A tryptophan on a target loop lies at the heart of this site, met by side chains from two helices of a 71-residue minibinder. The target is a gamma-glutamylaminecyclotransferase-like protein from Veneridae, or possibly one domain of it.

Target sequence: MAETLYMVFMYGTLKKGQPNEYFMNSLPCVEFLGLAETCKKYPLIINRDQWNLPMLLNREEKGKAVKGEVYQVNDDSLKELDRFEGHPEFYERTEIEVELIKDSKVVRCWTYFIKDFKEDVQQEYLSHYDSTGDHGLEYDQRENDEHPSQS

Starting binder: SEAERVLEILERAADPASEGRSARPSLRELEALGLPTEEETKDYIRSIRNRVVKHRAKLAWARYFIALANQ

Predicted structure:
């Protein structure tokens, strides 16, 4: 039987070169399809109070068009992503439209929006996340990945 | 494992389908883990060695903190 495949849009720490890329590489069935930008605007912010975690808010047409990466995954890989992102408790997976940079094709992708975050002050909205970008809010990744020689 | 137990407590507290006391860890649960302050809780989460468990604990705490701030 044909395996169902899903497109997912990653905007944060799971992207190539970002702190949690290792998890994307660990997925049992994943293919990078290319760079993309959201068709609509969404707020992408860095939560300074919680690990400098990048968060995407489901506030359509607020913020900017968000740059990210599109992957194709099977059902098992999507389940692993949901578990990693704490869906549905912490992030809510929602379909959006993104435009692939390579060929300008619009595709529907799942992405992860933070649930119930209340904006009470206008924050800097990003179009692109880079943990080591010039914002100075590097993701808190003092990680020992079960290797005792790192701090 | 203790790290997985911490994650379970935080995930339960952050679950929006949970209501009342089941949505938040009890004071006894936090005290049993020795996590009485935000800073101490964050330091404990940073000490978790399994990267996947640590990441999920970070998200659970972020959600829990957001819920606290919304009260």
């Amino acid at each position: 039987m044909a395996e169902t495949l899903y497109m997912v849009f990653m905007y944060g720490t799971l992207k190539k070169g970002q702190p949690n890329e290792y998890f994307m590489n660990s997925l049992p069935c994943v293919e990078f399809l290319g760079l993309a930008e959201t068709c609509k605007k969404y707020p992408l912010i860095i939560n300074r109070d919680q690990w400098n975690l990048p968060m995407l808010l489901n506030r359509e047409e607020k913020g900017k068009a968000v740059k990210g990466e599109v992957y194709q995954v099977n059902d098992d890989s999507l389940k692993e992503l949901d578990r990693f992102e704490g869906h549905p408790e912490f992030y809510e997976r929602t379909e959006i439209e993104v435009e692939l940079i390579k060929d300008s094709k619009v595709v529907r992708c799942w992405t992860y929006f933070i649930k119930d975050f209340k904006e009470d002050v206008q924050q800097e909205y990003l179009s692109h996340y880079d943990s080591t970008g010039d914002h100075g809010l590097e993701y808190d990744q003092r990680e020992n990945d079960e290797h005792p020689s790192q701090s | 494992s203790e790290a997985e137990r911490v994650l379970e407590i935080l995930e339960r507290a952050a679950d929006p389908a949970s209501e009342g006391r089941s949505a938040r860890p009890s004071l006894r649960e936090l005290e049993a883990l020795g996590l009485p302050t935000e800073e101490e809780t964050k330091d404990y989460i940073r000490s978790i060695r399994n990267r996947v468990v640590k990441h999920r604990a970070k998200l659970a705490w972020a959600r829990y903190f957001i819920a606290l701030a919304n009260q």

Every structure and binding outcome here is computed rather than measured. At the outset, binder Lys42, Ile45 and Arg46 in helix 3 join Lys58 and Trp61 in helix 4 around target Trp51. Helix 4 also meets target Tyr22, Phe84 and Phe90. Each candidate is made from, and compared with, the working design, the best so far.

## Candidate 1

Does D43P/K54V/R63Q help or harm binding? It is predicted to harm it greatly, and is dropped. Binder Lys54 originally rests against target Glu143, while binder Arg63 lies on target Phe90 and hydrogen-bonds to the backbone of Glu89 and Lys115. The variant has no reliable placement. Proline may disturb helix 3, but no substitution can be singled out.

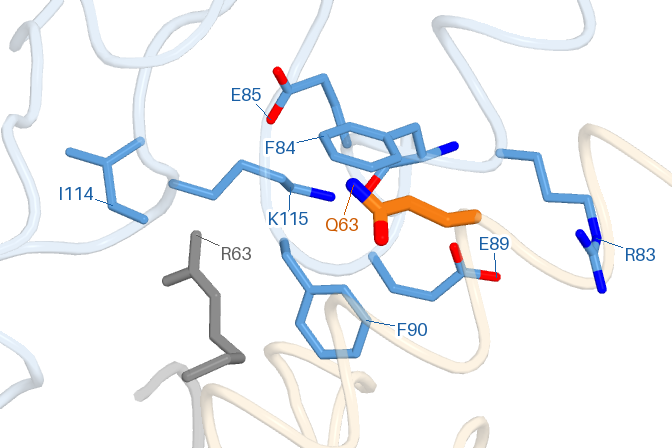
R63Q on the earlier pose near target Glu89, Phe90 and Lys115, with the old side chain gray, the new orange and target residues blue. In every panel, a dashed line is a polar contact in that particular model; the text follows the consensus of the predictions, so the two can differ.

## Candidate 2

Would N50K/F65S be preferred over the working design? No, it is expected to bind far worse, with no dependable pose. Binder loop residue Asn50 has no steady target contact, whereas binder Phe65 leans on target Gln50. Serine may be too small to replace that ring, though the added lysine could also matter.

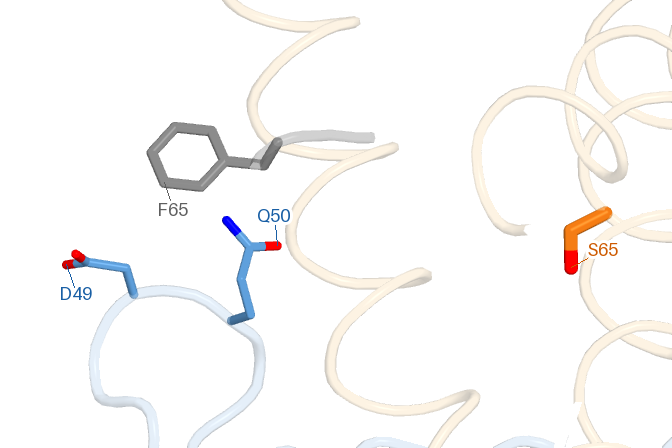
F65S on the earlier pose, beside target Asp49 and Gln50.

## Candidate 3

Is I48V better, worse or the same for binding? Far worse in the prediction, which cannot place the binder with confidence. Binder Ile48 sits in a loop without lasting target contact, so the contacts do not explain why one methyl group matters.

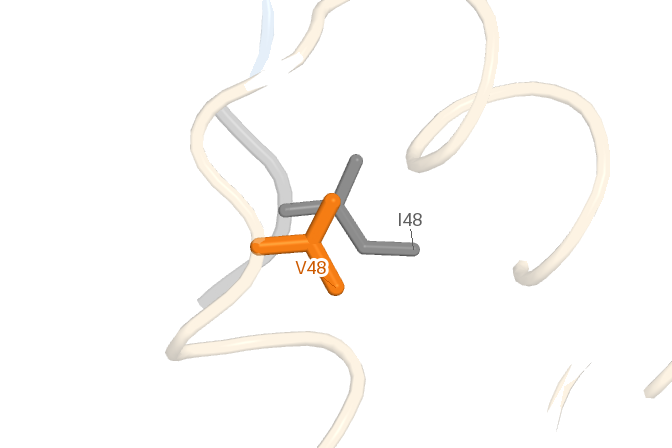
I48V, with no target residue close enough to draw.

## Candidate 4

Does K54V alone damage the interface? Yes, predicted binding suffers badly and the pose becomes uncertain. Binder Lys54 reaches from helix 4 to target Glu143, and a short, nonpolar valine probably suits that polar loop poorly.

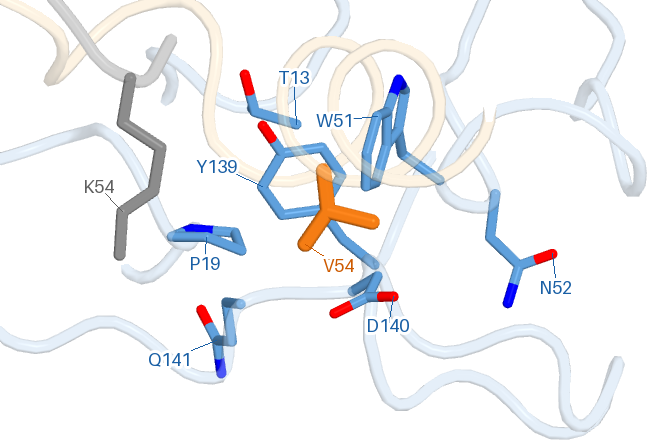
K54V on the earlier pose, near target Trp51, Tyr139, Asp140 and Gln141.

## Candidate 5

What does I48V/R49L bring? Decline, predicted to be steep. Binder loop residue Arg49 only brushes target Asn144 and Asp145, and the variant yields no trustworthy complex. Since I48V fares very badly alone, the leucine's effect is unknown.

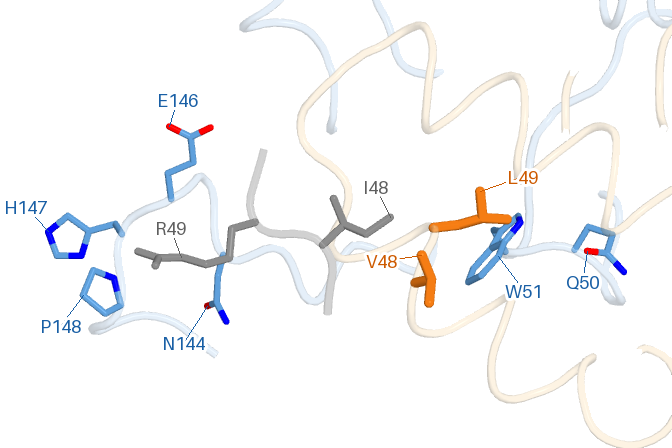
I48V/R49L on the earlier pose, near target Trp51, Asn144 and Glu146.

## Candidate 6

Does L10I/R49M/A62V help or hurt? It hurts modelled binding severely, leaving no credible pose, so the starting design stays. Binder Leu10 has no steady target contact and Arg49 only glancing ones, but Ala62 sits against target Gln50. Valine may crowd that spot, though it is not tested alone.

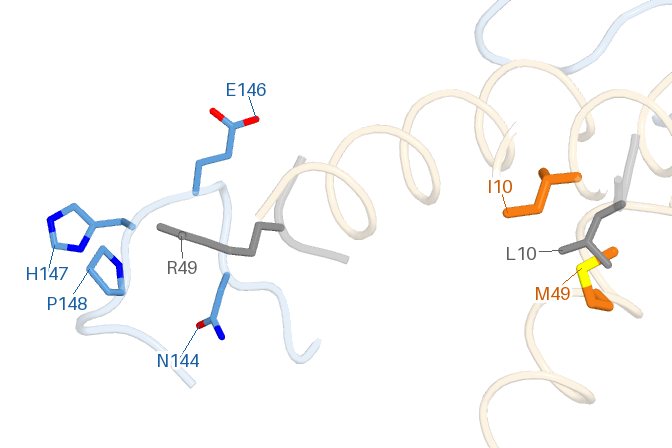
L10I/R49M on the earlier pose, with target Asn144, Glu146, His147 and Pro148.

## Candidate 7

Put plainly, does K54Q help or harm? It helps predicted binding and is carried forward. Binder residue 54 trades packing against target Glu143 for a hydrogen bond to Asn144, suggesting that a neutral amide suits this loop. Binder Arg46 also gains contact with target Arg142, and binder Arg51 bonds to the backbone of target Pro19, while binder Leu59 leaves target Leu53.

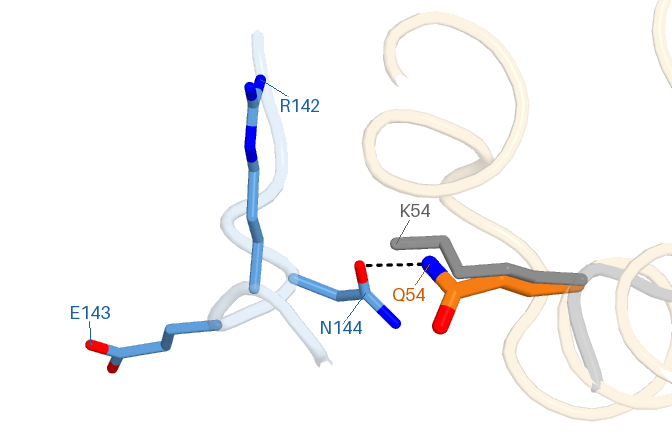
K54Q beside target Arg142, Glu143 and Asn144.

## Candidate 8

Would K42R/R51P/W61L be the better choice for engaging the target? Yes, it is predicted to bind better and becomes the working design. Binder Arg42 keeps the lysine's contact with target Trp51 and adds hydrogen bonds to target Gln50 and the Asp49 backbone.

Binder Pro51, at the start of helix 4 where proline is often tolerated, gives up target Pro19 and Asn144 but stays against Tyr22 and gains a backbone hydrogen bond to it. Binder Leu61 merely grazes target Trp51, where the larger ring was packed, and binder Phe65 regains target Gln50. The credit cannot be divided among the substitutions.

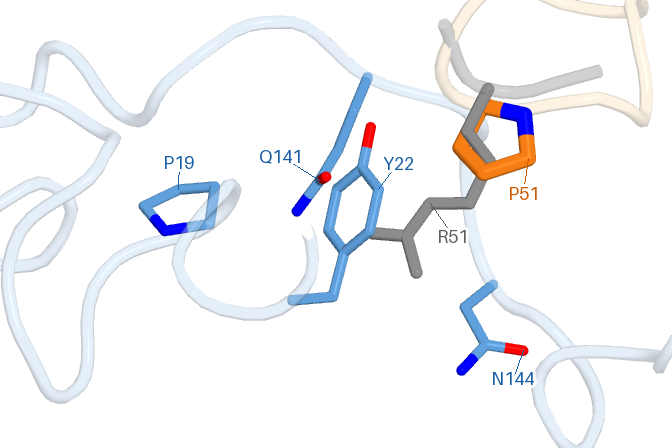
R51P among target Pro19, Tyr22, Gln141 and Asn144.

## Candidate 9

Is R56G/F65I better than the working design, worse or the same? Worse, by prediction. Glycine removes binder Arg56's positive charge from beside target Arg83, and binder Ile65 still meets target Gln50. However, the hydrogen bonds from binder Arg42 to target Gln50 and from binder Pro51 to target Tyr22 disappear. Glycine may loosen helix 4, though isoleucine could share the blame.

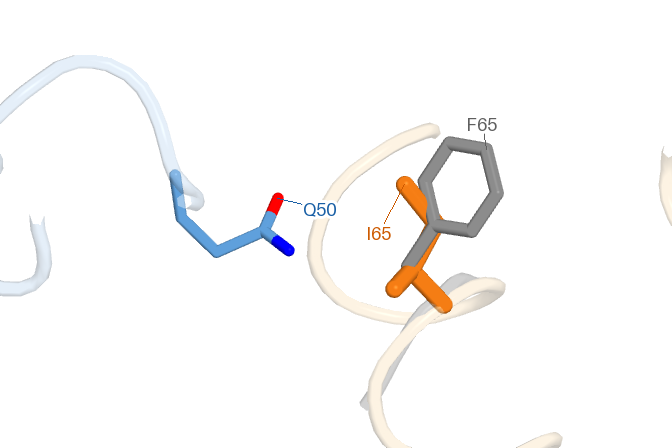
F65I against target Gln50.

## Candidate 10

Does K58R damage the interface? No, binding is expected to hold about level, and the lysine stays. Both binder side chains lie on target Trp51 and hydrogen-bond to the backbone of target Asp140. Arginine adds packing and a salt bridge with that aspartate, but extra contacts bring no evident advantage.

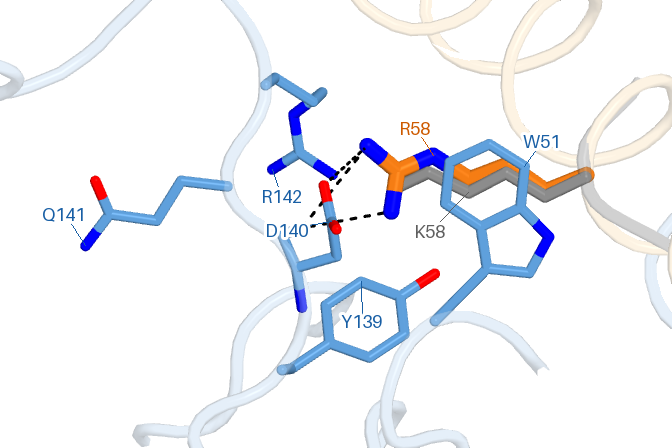
K58R with target Trp51 and Tyr139 through Arg142.

## Candidate 11

What verdict describes the effect of P51F? Decline, a large one in predicted binding, with no convincing pose. Binder Pro51 fits compactly against target Tyr22, and a rigid, bulky phenyl ring may not fit there.

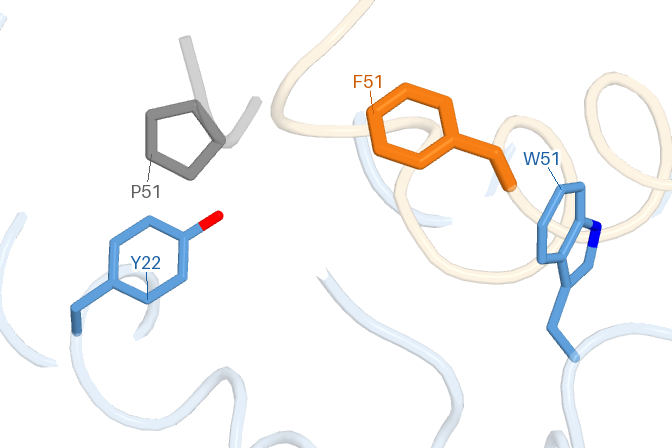
P51F on the earlier pose, with target Tyr22 and Trp51.

## Candidate 12

Does R42W/A62S/N70Y help or hurt? It is computed to hurt greatly, and the complex is uncertain. It replaces binder Arg42, bonded to target Asp49 and Gln50; binder Ala62, tucked against target Gln50 and Phe90; and binder Asn70, bonded to the target's Asp116 backbone. Bulky rings may obstruct the fit, but the cause is not isolated.

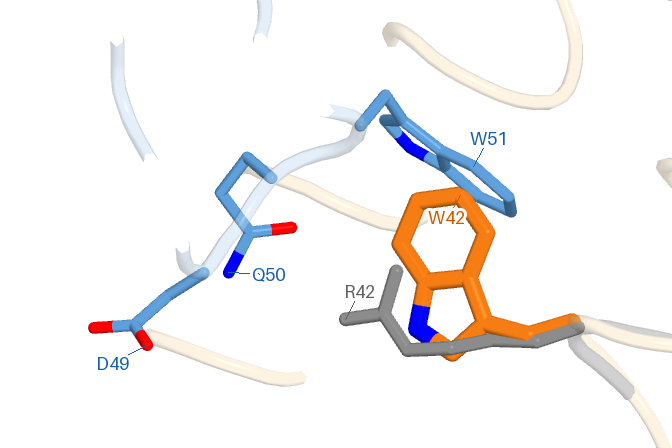
R42W on the earlier pose, by target Asp49, Gln50 and Trp51.

## Candidate 13

Does R56K/K58R help or harm binding? Neither, really, according to the prediction, so it is not kept. Binder Lys56 packs against target Arg83 but still puts like charges together. Binder Arg58 again forms a salt bridge with target Asp140, without clear benefit.

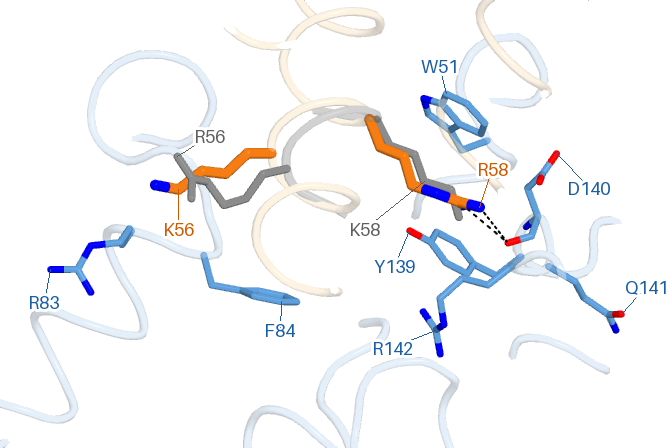
R56K/K58R with target Trp51, Arg83, Phe84 and Asp140.

## Candidate 14

Would P16A/D43S be preferred over the working design? Yes, modelled binding improves, and both substitutions are kept. Neither binder position, in helices 1 and 3 respectively, steadily touches the target before or after. Binder Leu59 regains target Leu53, hinting at an indirect adjustment, but the contacts offer no firm explanation.

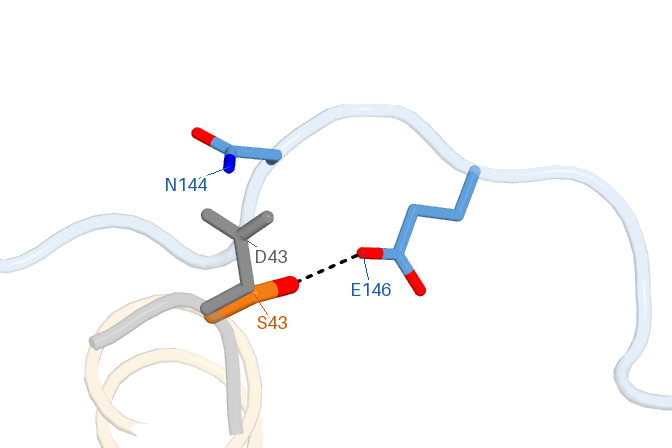
D43S with target Asn144 and Glu146.

## Candidate 15

Is R56W better, worse or the same? About the same in predicted binding, so arginine remains. Binder Trp56 removes the like-charge pairing, bonds to the backbone of target Arg83 and covers Arg83 and Phe84. Losses may offset this, as binder Val52, His55 and Leu59 lose their respective contacts with target Phe23, Tyr139 and Leu53.

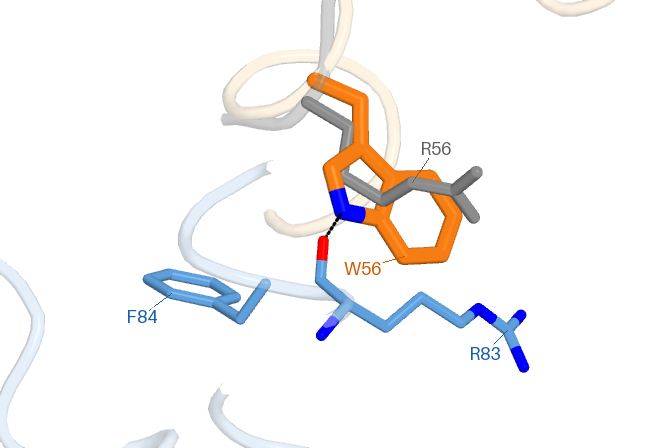
R56W beside target Arg83 and Phe84.

## Candidate 16

Is the interface damaged by Q54N? No, computed binding is about unchanged, and glutamine stays. Binder Gln54 by now only skims target Gln141, while asparagine rests on target Arg142. Either amide seems acceptable beside this polar loop.

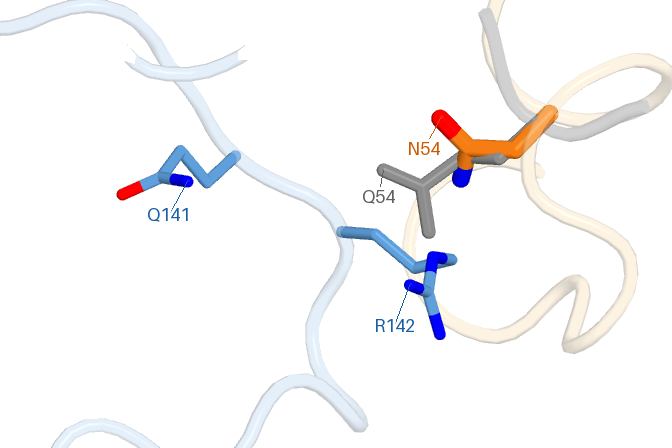
Q54N near target Gln141 and Arg142.

## Candidate 17

What follows from S22A/R42K? Decline, says the prediction. Binder loop position 22 has no steady target contact either way. Binder Lys42 keeps target Asp49 and Trp51 but loses the Gln50 hydrogen bond. Elsewhere, binder Arg56 stops packing against target Arg83, and binder Ile66 gains target Ile114. These shifts do not establish which substitution is responsible.

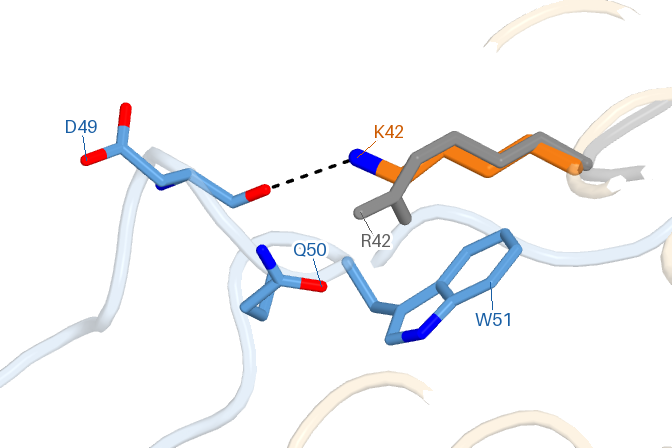
R42K with target Asp49, Gln50 and Trp51.

## Candidate 18

Does R42V help or hurt? Neither, as modelled, and arginine is retained. Binder Val42 loses the hydrogen bonds to target Asp49 and Gln50 yet still presses on Trp51. Those bonds therefore seem dispensable, making the lost Gln50 bond a poor explanation for the preceding decline.

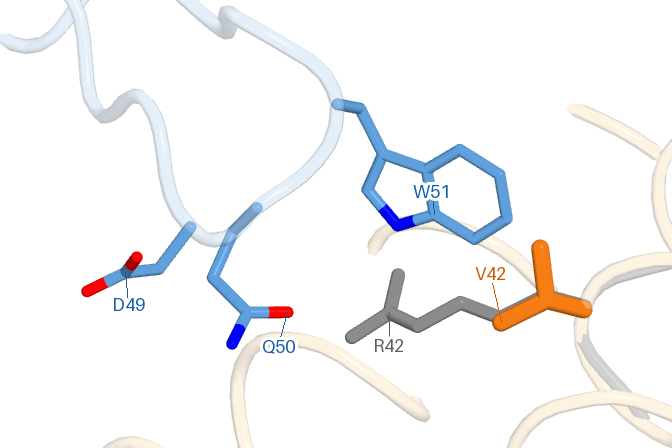
R42V with target Asp49, Gln50 and Trp51.

## What does this target want?

The best design is candidate 14, which carries P16A/K42R/D43S/R51P/K54Q/W61L. It is predicted to bind far better than the start, with a confidently modelled interface.

Final binder: SEAERVLEILERAADAASEGRSARPSLRELEALGLPTEEETRSYIRSIRNPVVQHRAKLALARYFIALANQ

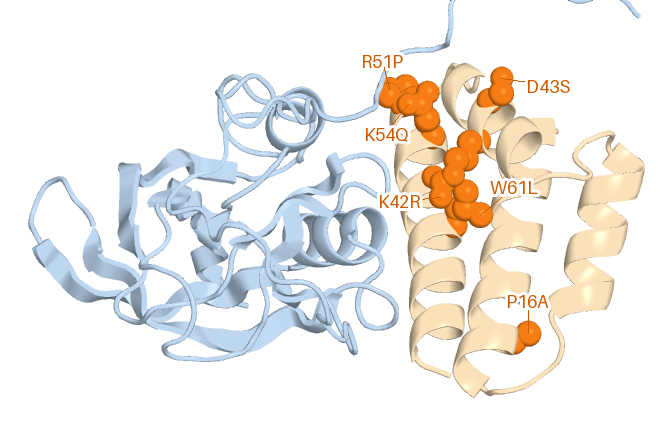
The final complex, with the target pale blue, the binder pale orange and side chains that differ from the start as orange spheres.

The predictions favor surrounding target Trp51 with the aliphatic parts of binder Arg42, Ile45, Arg46 and Lys58, with the last two also offering positive tips to target Asp140. Valine serves about equally at binder position 42, as does arginine at 58.

Along helix 4, the favored design supplies nonpolar surfaces: binder Pro51 for target Tyr22, Val52 for target Phe23 and Phe84, Leu59 for target Leu53 and Phe90, Ala62 and Phe65 for target Gln50, and Ile66 for target Phe90 and Phe117. Binder Arg63 lies along target Glu89 and Phe90, while binder His55 and Asn70 hydrogen-bond to the target backbone. An amide is favored at binder position 54, and position 56 accepts arginine, lysine or tryptophan.

In the binder, the predictions argue against valine at 48 or 54 and phenylalanine at 51. Proline at 43, glycine at 56 and large rings at 42 or 70 are also suspect, although each appears only alongside other substitutions.